The starting design is an 84-residue minibinder that sits against the strands and loops of a lipocalin-like domain-containing protein from Alteromonadales.

Target sequence (possibly one domain of the protein): MKYFILVISLISSVALCEQPSHDSFTISSFSFKEPWEHYKASIFSDGTTVLIIENDANVSRTYKIENKSDTFSELLQILDNYQFMEFADNYGMNPEGMDPQCKEEWSHSGYSILTLQYSGQQKTVRINHGCKGFKREDEFKILSNSVKNTMGLMSYVGT

Starting design: MKEEVEEELNSLRSAFNMAVAMGDLKGAASRLEEFKERAKELLKDFINDPDNSDPEDIEEIRKKIKRIYKFMLRLYLELKAEQQ

Modelled complex:
């Protein structure tokens, strides 16, 4: 039994589960590198997927990416397989010094934010790409690429 | 000298981008104001340096500051709208 599925079952059993929220997963990122300075992509439980890209020419483009209605379920499986809910909330996001989770921090490396909204719960992971050597860093990189690939983002934003 | 201006502009952008990534609206507003004030100082210092007399370099830096500020302001306003 998957931990994500178990969490869903527990919430479904609780009479205090408030309103049905729009279940979604969002990834956004900042970069100093081509082809973009910022992007934000969201996928919803019905497979609707929207990507907004802004590049260094200050041009904003919106794309509707064609995904199947079961793509969100596939994404939930990937998140569960990598235990997304167990990552720390932040890596390298301390404005007043180095995060002790990082063995080193590189400057001007960009940032990513991954947010799951599901069954009335929200988990956000914020990462400074310059935070090197944090626990499960390799798993996070694989997870990040897997979600981008599953959402259909790779041809727009790359790795 | 021009590289030093660009390095400082990138440092200010990074601080702003961190605040936005954290969802820290007040911090983002503070960093936006800091960029505006510091960028004015950087441009003034660049113009007043006798080694930097090329008008094309001055205009290039001015345009870069305007572009970066416009982008930062857009991100700030989007964050503000999301938190309403």
């Amino acid at each position: 039994m998957k931990y994500f599925i178990l969490v869903i079952s527990l919430i479904s059993s609780v009479a205090l589960c408030e309103q049905p929220s729009h279940d979604s997963f969002t990834i956004s990122s900042f970069s100093f590198k081509e082809p973009w300075e910022h992007y934000k992509a969201s996928i919803f439980s019905d497979g609707t997927t929207v990507l907004i890209i802004e590049n260094d020419a200050n041009v904003s483009r919106t794309y509707k990416i064609e995904n199947k209605s079961d793509t969100f379920s596939e994404l939930l499986q990937i998140l569960d397989n990598y235990q997304f809910m167990e990552f720390a909330d932040n890596y390298g996001m301390n404005p007043e010094g180095m995060d002790p989770q990082c063995k080193e921090e590189w400057s001007h490396s960009g940032y990513s934010i991954l947010t799951l909204q599901y069954s009335g719960q929200q988990k956000t992971v914020r990462i400074n790409h310059g935070c090197k050597g944090f626990k499960r860093e390799d798993e996070f990189k694989i997870l990040s690429n897997s979600v981008k690939n599953t959402m259909g983002l790779m041809s727009y934003v790359g790795t | 000298m021009k590289e030093e201006v660009e390095e400082e502009l990138n440092s200010l952008r990074s601080a702003f981008n961190m605040a936005v990534a954290m969802g820290d609206l007040k911090g983002a507003a503070s960093r936006l104001e800091e960029f505006k004030e510091r960028a004015k100082e950087l441009l003034k210092d660049f113009i007043n340096d006798p080694d930097n007399s090329d008008p094309e370099d001055i205009e290039e830096i001015r345009k870069k500051i305007k572009r970066i500020y416009k982008f930062m302001l857009r991100l700030y306003l989007e964050l503000k709208a999301e938190q309403q």

Binder helix 1 lies across target F30, F32, M93, H108 and Y111. Helix 3 adds salt bridges, from binder R74 to target E54 and from binder E82 to target K40. All structures and binding outcomes here are computed predictions, not measurements.

## Mutant 1: position 11

The first swap is S to D at position 11, where the serine only grazes target H108. The mutant is predicted to perform far better than the starting design.

Binder D11 hydrogen-bonds to target H108, while binder R13 gains a hydrogen bond to the target's F32 backbone and binder R67 a salt bridge to target E34. The carboxylate probably makes a better histidine partner, steadying helix 1. This swap carries forward.

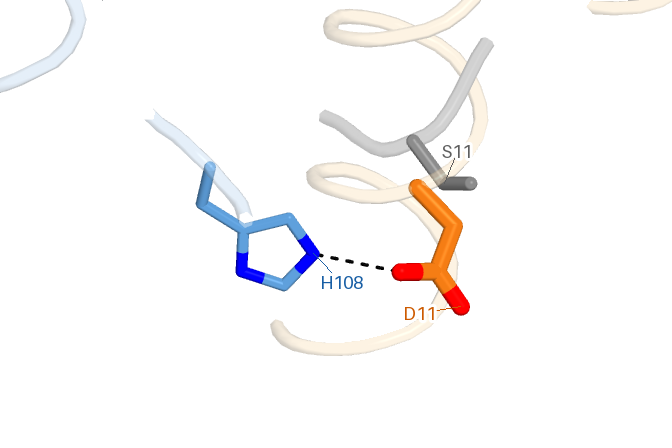
S to D at position 11 beside target H108, with the old side chain gray, the new one orange and the target blue. In every panel, a dashed line is a polar contact in that particular model; some don't hold up in repeat predictions, and the text doesn't count them.

## Mutant 2: positions 10 and 22

Next come N to D at position 10, which touches target F32 and H108, and M to Q at position 22, which touches target M93. With both introduced, the design becomes a much weaker predicted binder than the best design so far.

Binder Q22 hydrogen-bonds to the target's M93 backbone, but binder D10 makes little contact, and the recently gained bonds from binder R13 and R67 disappear. Either swap could be responsible.

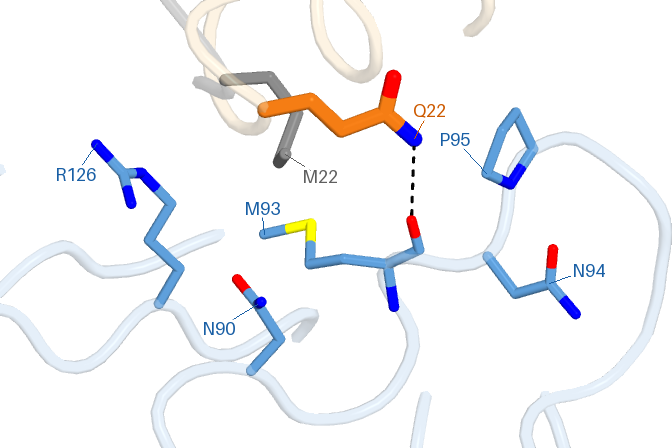
M to Q at position 22, near target N90 and M93.

## Mutant 3: positions 18 and 74

This pairs M to K at position 18 with R to K at position 74. The methionine rests against target M93, P95 and Y111, and the arginine bonds to target E54 and the N58 backbone. Carrying both swaps, the binder is expected to attach more firmly.

Binder K18 still touches target M93 and Y111 and adds a hydrogen bond to the N94 backbone, while binder K74 keeps the salt bridge. Lysine may suit position 18 by offering a greasy stem and a polar tip, though neither swap is tested alone. Both are kept.

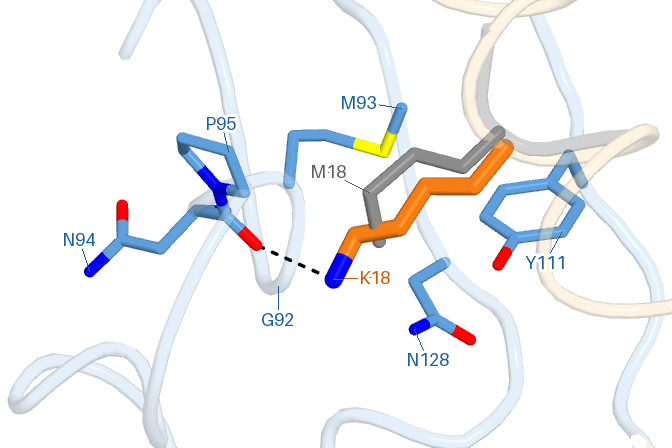
M to K at position 18, among target M93, N94, P95 and Y111.

## Mutant 4: position 22

M to D at position 22 replaces a side chain lying against target M93. Relative to the best design so far, predicted binding is far worse.

The binder has no reliable modelled placement. A short, charged group is probably a poor substitute in a contact between methionines.

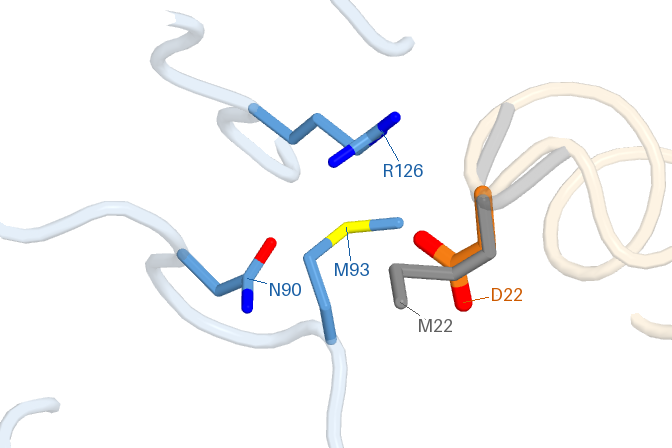
M to D at position 22, overlaid on the earlier pose near target N90, M93 and R126.

## Mutant 5: positions 13 and 14

Here we have R to E at position 13 and S to G at position 14. The arginine touches target F32 and W36 and bonds to the F32 backbone; the serine skims target F32, H108 and Y111. The predicted grip loosens sharply.

No dependable pose emerges. Glutamate cannot donate arginine's hydrogen bond, and glycine tends to destabilize helices, so both may contribute.

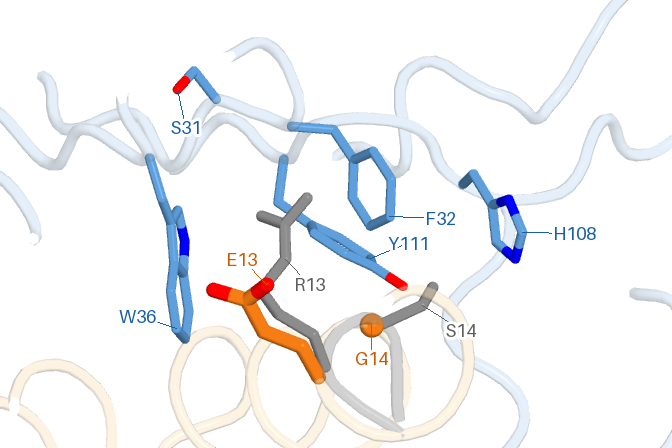
R to E at position 13 and S to G at position 14, overlaid on the earlier pose near target F32, W36 and H108.

## Mutant 6: positions 21 and 22

A to G at position 21 accompanies M to D at position 22. The alanine contacts target F30, Y111 and R126, and the methionine target M93. This mutant is predicted to perform far worse than the best design so far.

Its placement is uncertain. The aspartate is already damaging alone, so we learn little about the glycine.

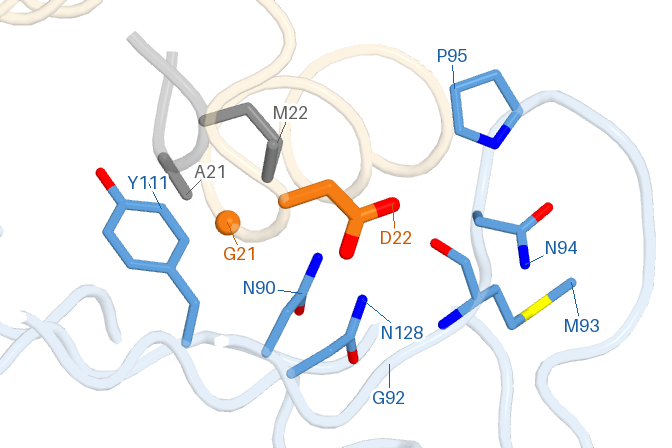
A to G at position 21 and M to D at position 22, near target M93 and Y111.

## Mutant 7: positions 10 and 17

N to D at position 10 returns, now with N to S at position 17. Binder N10 touches target F32 and H108; binder N17 touches target Y111 and hydrogen-bonds to W36. With these swaps, the design becomes a tighter predicted binder.

Binder D10 keeps both neighbors. Binder S17 retains only target Y111, and target W36 now meets binder I68. A smaller residue at 17 may let the helices settle closer, but the credit cannot be divided. Both swaps carry forward.

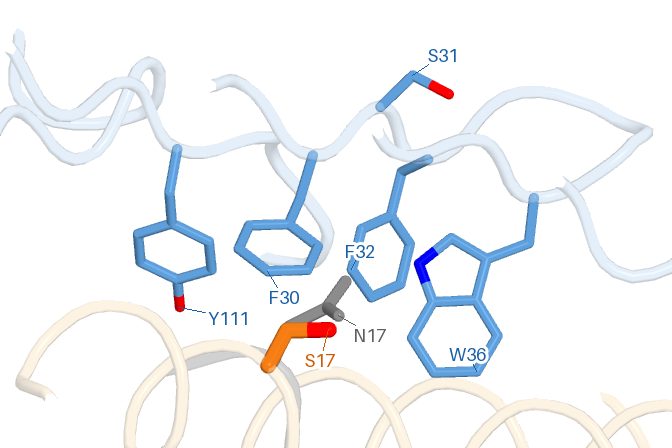
N to S at position 17, near target W36 and Y111.

## Mutant 8: position 82

E to R at position 82 changes the salt-bridge partner of target K40. Compared with the best design so far, it is predicted to bind far worse.

No convincing pose is found, plausibly because an attractive charge pair becomes a repulsive one.

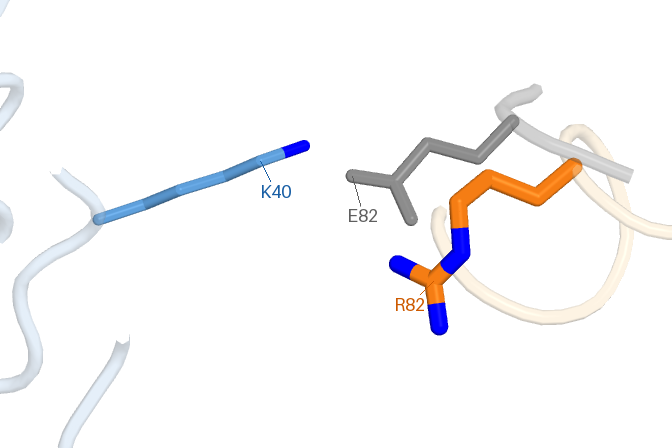
E to R at position 82, beside target K40.

## Mutant 9: position 21

The swap is A to E at position 21. The alanine nestles against target Y111 and I113, its backbone bonded to target R126. The modelled grip loosens greatly.

The binder shifts: its E21 bonds to the backbone of target H108, S109 and G110, and its D11 loses its hydrogen bond. The original site probably cannot accommodate a larger, charged group.

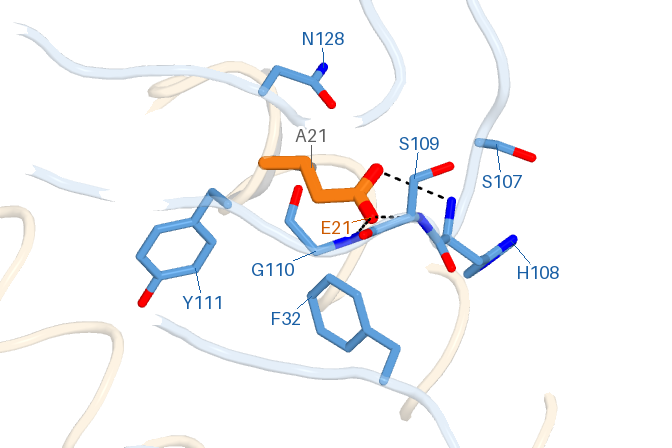
A to E at position 21 near target H108, S109 and G110, with the old binder overlaid on the new pose.

## Mutant 10: positions 10 and 17

This combines D to F at position 10, next to target F32 and H108, with S to W at position 17, next to target Y111. It is predicted to perform worse than the best design so far.

Both rings reach target W36, and the tryptophan also spreads over target F30 and F32. However, binder D11 loses its bond to target H108, suggesting that the added bulk displaces more useful contacts.

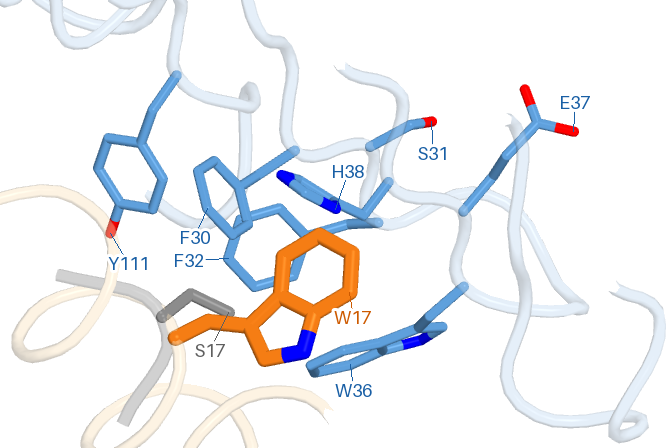
S to W at position 17, among target F30, F32, W36 and Y111.

## Mutant 11: position 13

R to N at position 13 replaces the residue that lies along target F32 and W36 and bonds to the F32 backbone. With asparagine there, the design becomes a much weaker predicted binder.

Binder N13 hardly reaches either ring. It is probably too short to do arginine's job.

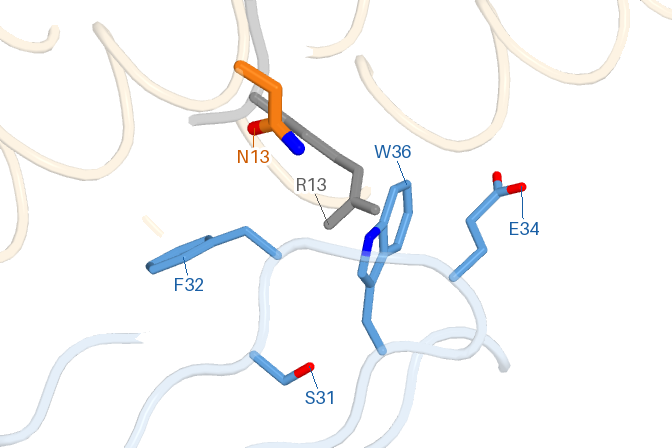
R to N at position 13, near target F32 and W36.

## Mutant 12: positions 10 and 16

The swaps are D to E at position 10, which contacts target F32 and H108, and F to L at position 16, which contacts target W36. Carrying these, the binder is expected to attach far less firmly.

Binder E10 hydrogen-bonds to target W36 but approaches the negative target E34, while binder L16 makes no lasting contact. Repulsion, the lost ring or both could explain it.

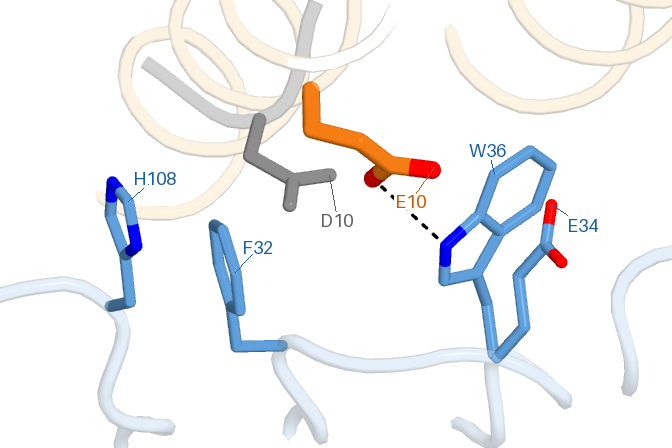
D to E at position 10, near target E34 and W36.

## Mutant 13: position 82

E to P at position 82 revisits the partner of target K40. Relative to the best design so far, computed binding is far worse.

Binder P82 has no stable contact with the target. As with arginine here, losing the salt bridge is a likely cause, and proline may also distort the helix end.

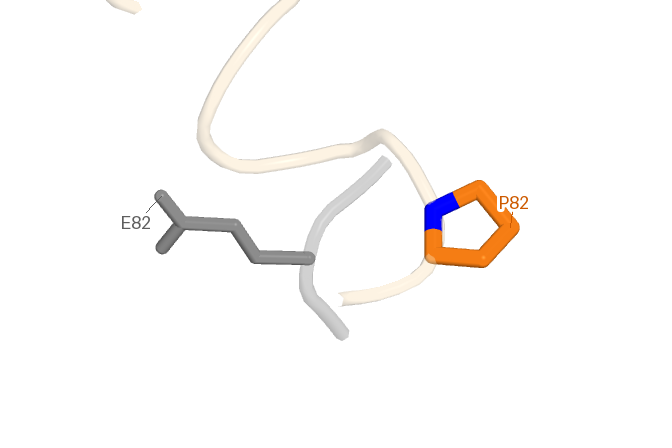
E to P at position 82, with the old binder overlaid on the new pose and no target residue close enough to draw.

## Mutant 14: positions 18 and 82

K to A at position 18 comes with E to S at position 82. The lysine engages target M93, N94 and Y111, and the glutamate target K40. The predicted grip slackens greatly.

The pose shifts, leaving binder A18 faintly touching target F32 and H108, and binder S82 against target I113 and R126. Removing an anchor from each helix probably lets the binder slide.

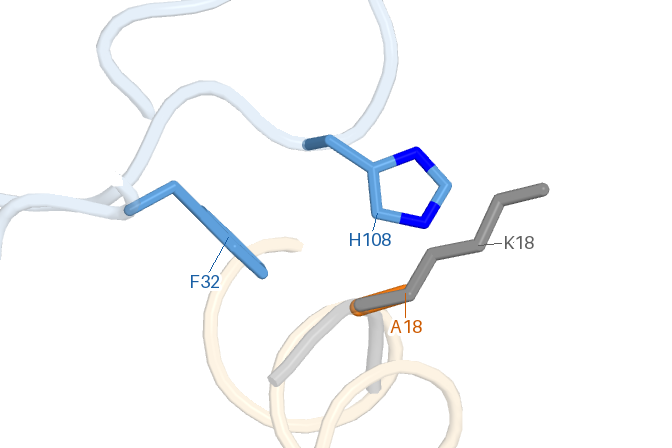
K to A at position 18 near target F32 and H108, with the old binder overlaid on the new pose.

## Mutant 15: positions 7 and 21

This pairs E to S at position 7, which touches target H108, with A to I at position 21, which sits against target Y111 and I113. The mutant is predicted to perform far worse than the best design so far.

Binder I21 reaches further, to target F30 and M93, but binder S7 nearly loses target H108 and binder F16 leaves target W36. Isoleucine may wedge the helix away, though the serine could matter too.

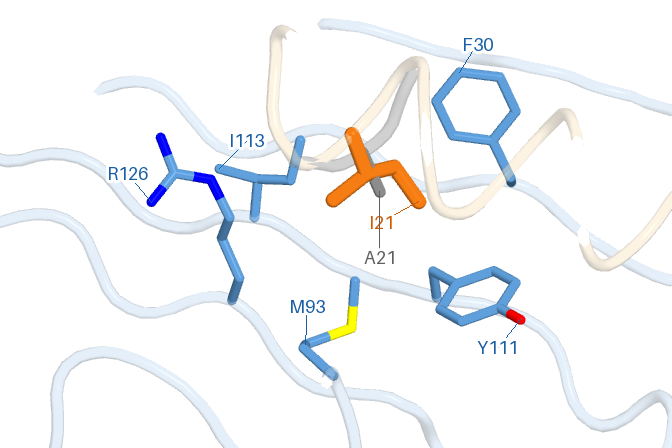
A to I at position 21, among target F30, M93, Y111 and I113.

## Mutant 16: position 16

F to Y at position 16 alters the ring resting on target W36. The predicted grip stays about the same.

Binder Y16 keeps that contact, so the hydroxyl seems to add little. Phenylalanine stays.

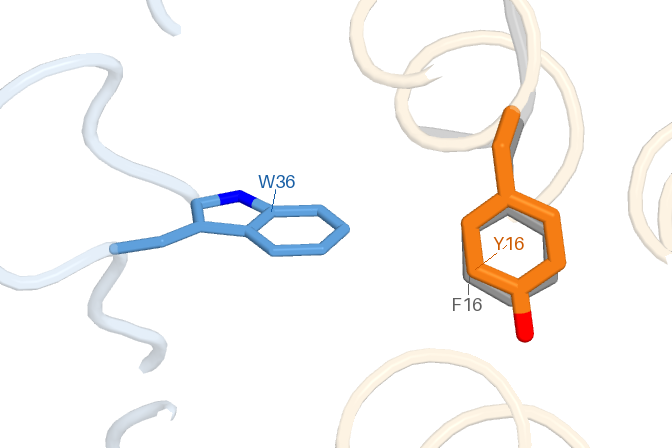
F to Y at position 16, beside target W36.

## What this target wants

The best design overall is mutant 7, predicted to bind far better than the start, with a confidently modelled interface. It carries N to D at position 10, S to D at 11, N to S at 17, M to K at 18 and R to K at 74.

Final sequence: MKEEVEEELDDLRSAFSKAVAMGDLKGAASRLEEFKERAKELLKDFINDPDNSDPEDIEEIRKKIKRIYKFMLKLYLELKAEQQ

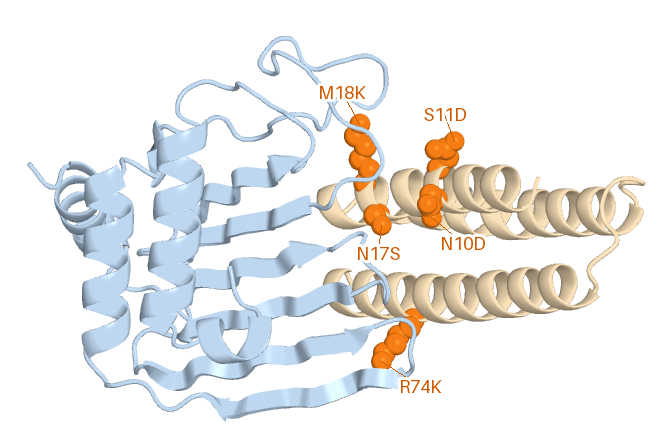
The final complex, with the target pale blue, the binder pale orange and side chains that differ from the start as orange spheres.

On binder helix 1, the predictions favor aspartate at 11 for target H108, arginine at 13 for target F32 and W36, and methionine at 22 for target M93. Phenylalanine or tyrosine serves at 16. They also favor aspartate at 10, serine at 17 and lysine at 18, though only on evidence from paired swaps. On helix 3, they favor glutamate at 82 facing target K40, with a positive residue retained at 74 facing target E54.

The predictions argue against bulk at 17 or 21, an acid at 21 or 22, and giving up binder R13 or E82. Extra contacts at one position are no help in these models when established ones are lost elsewhere.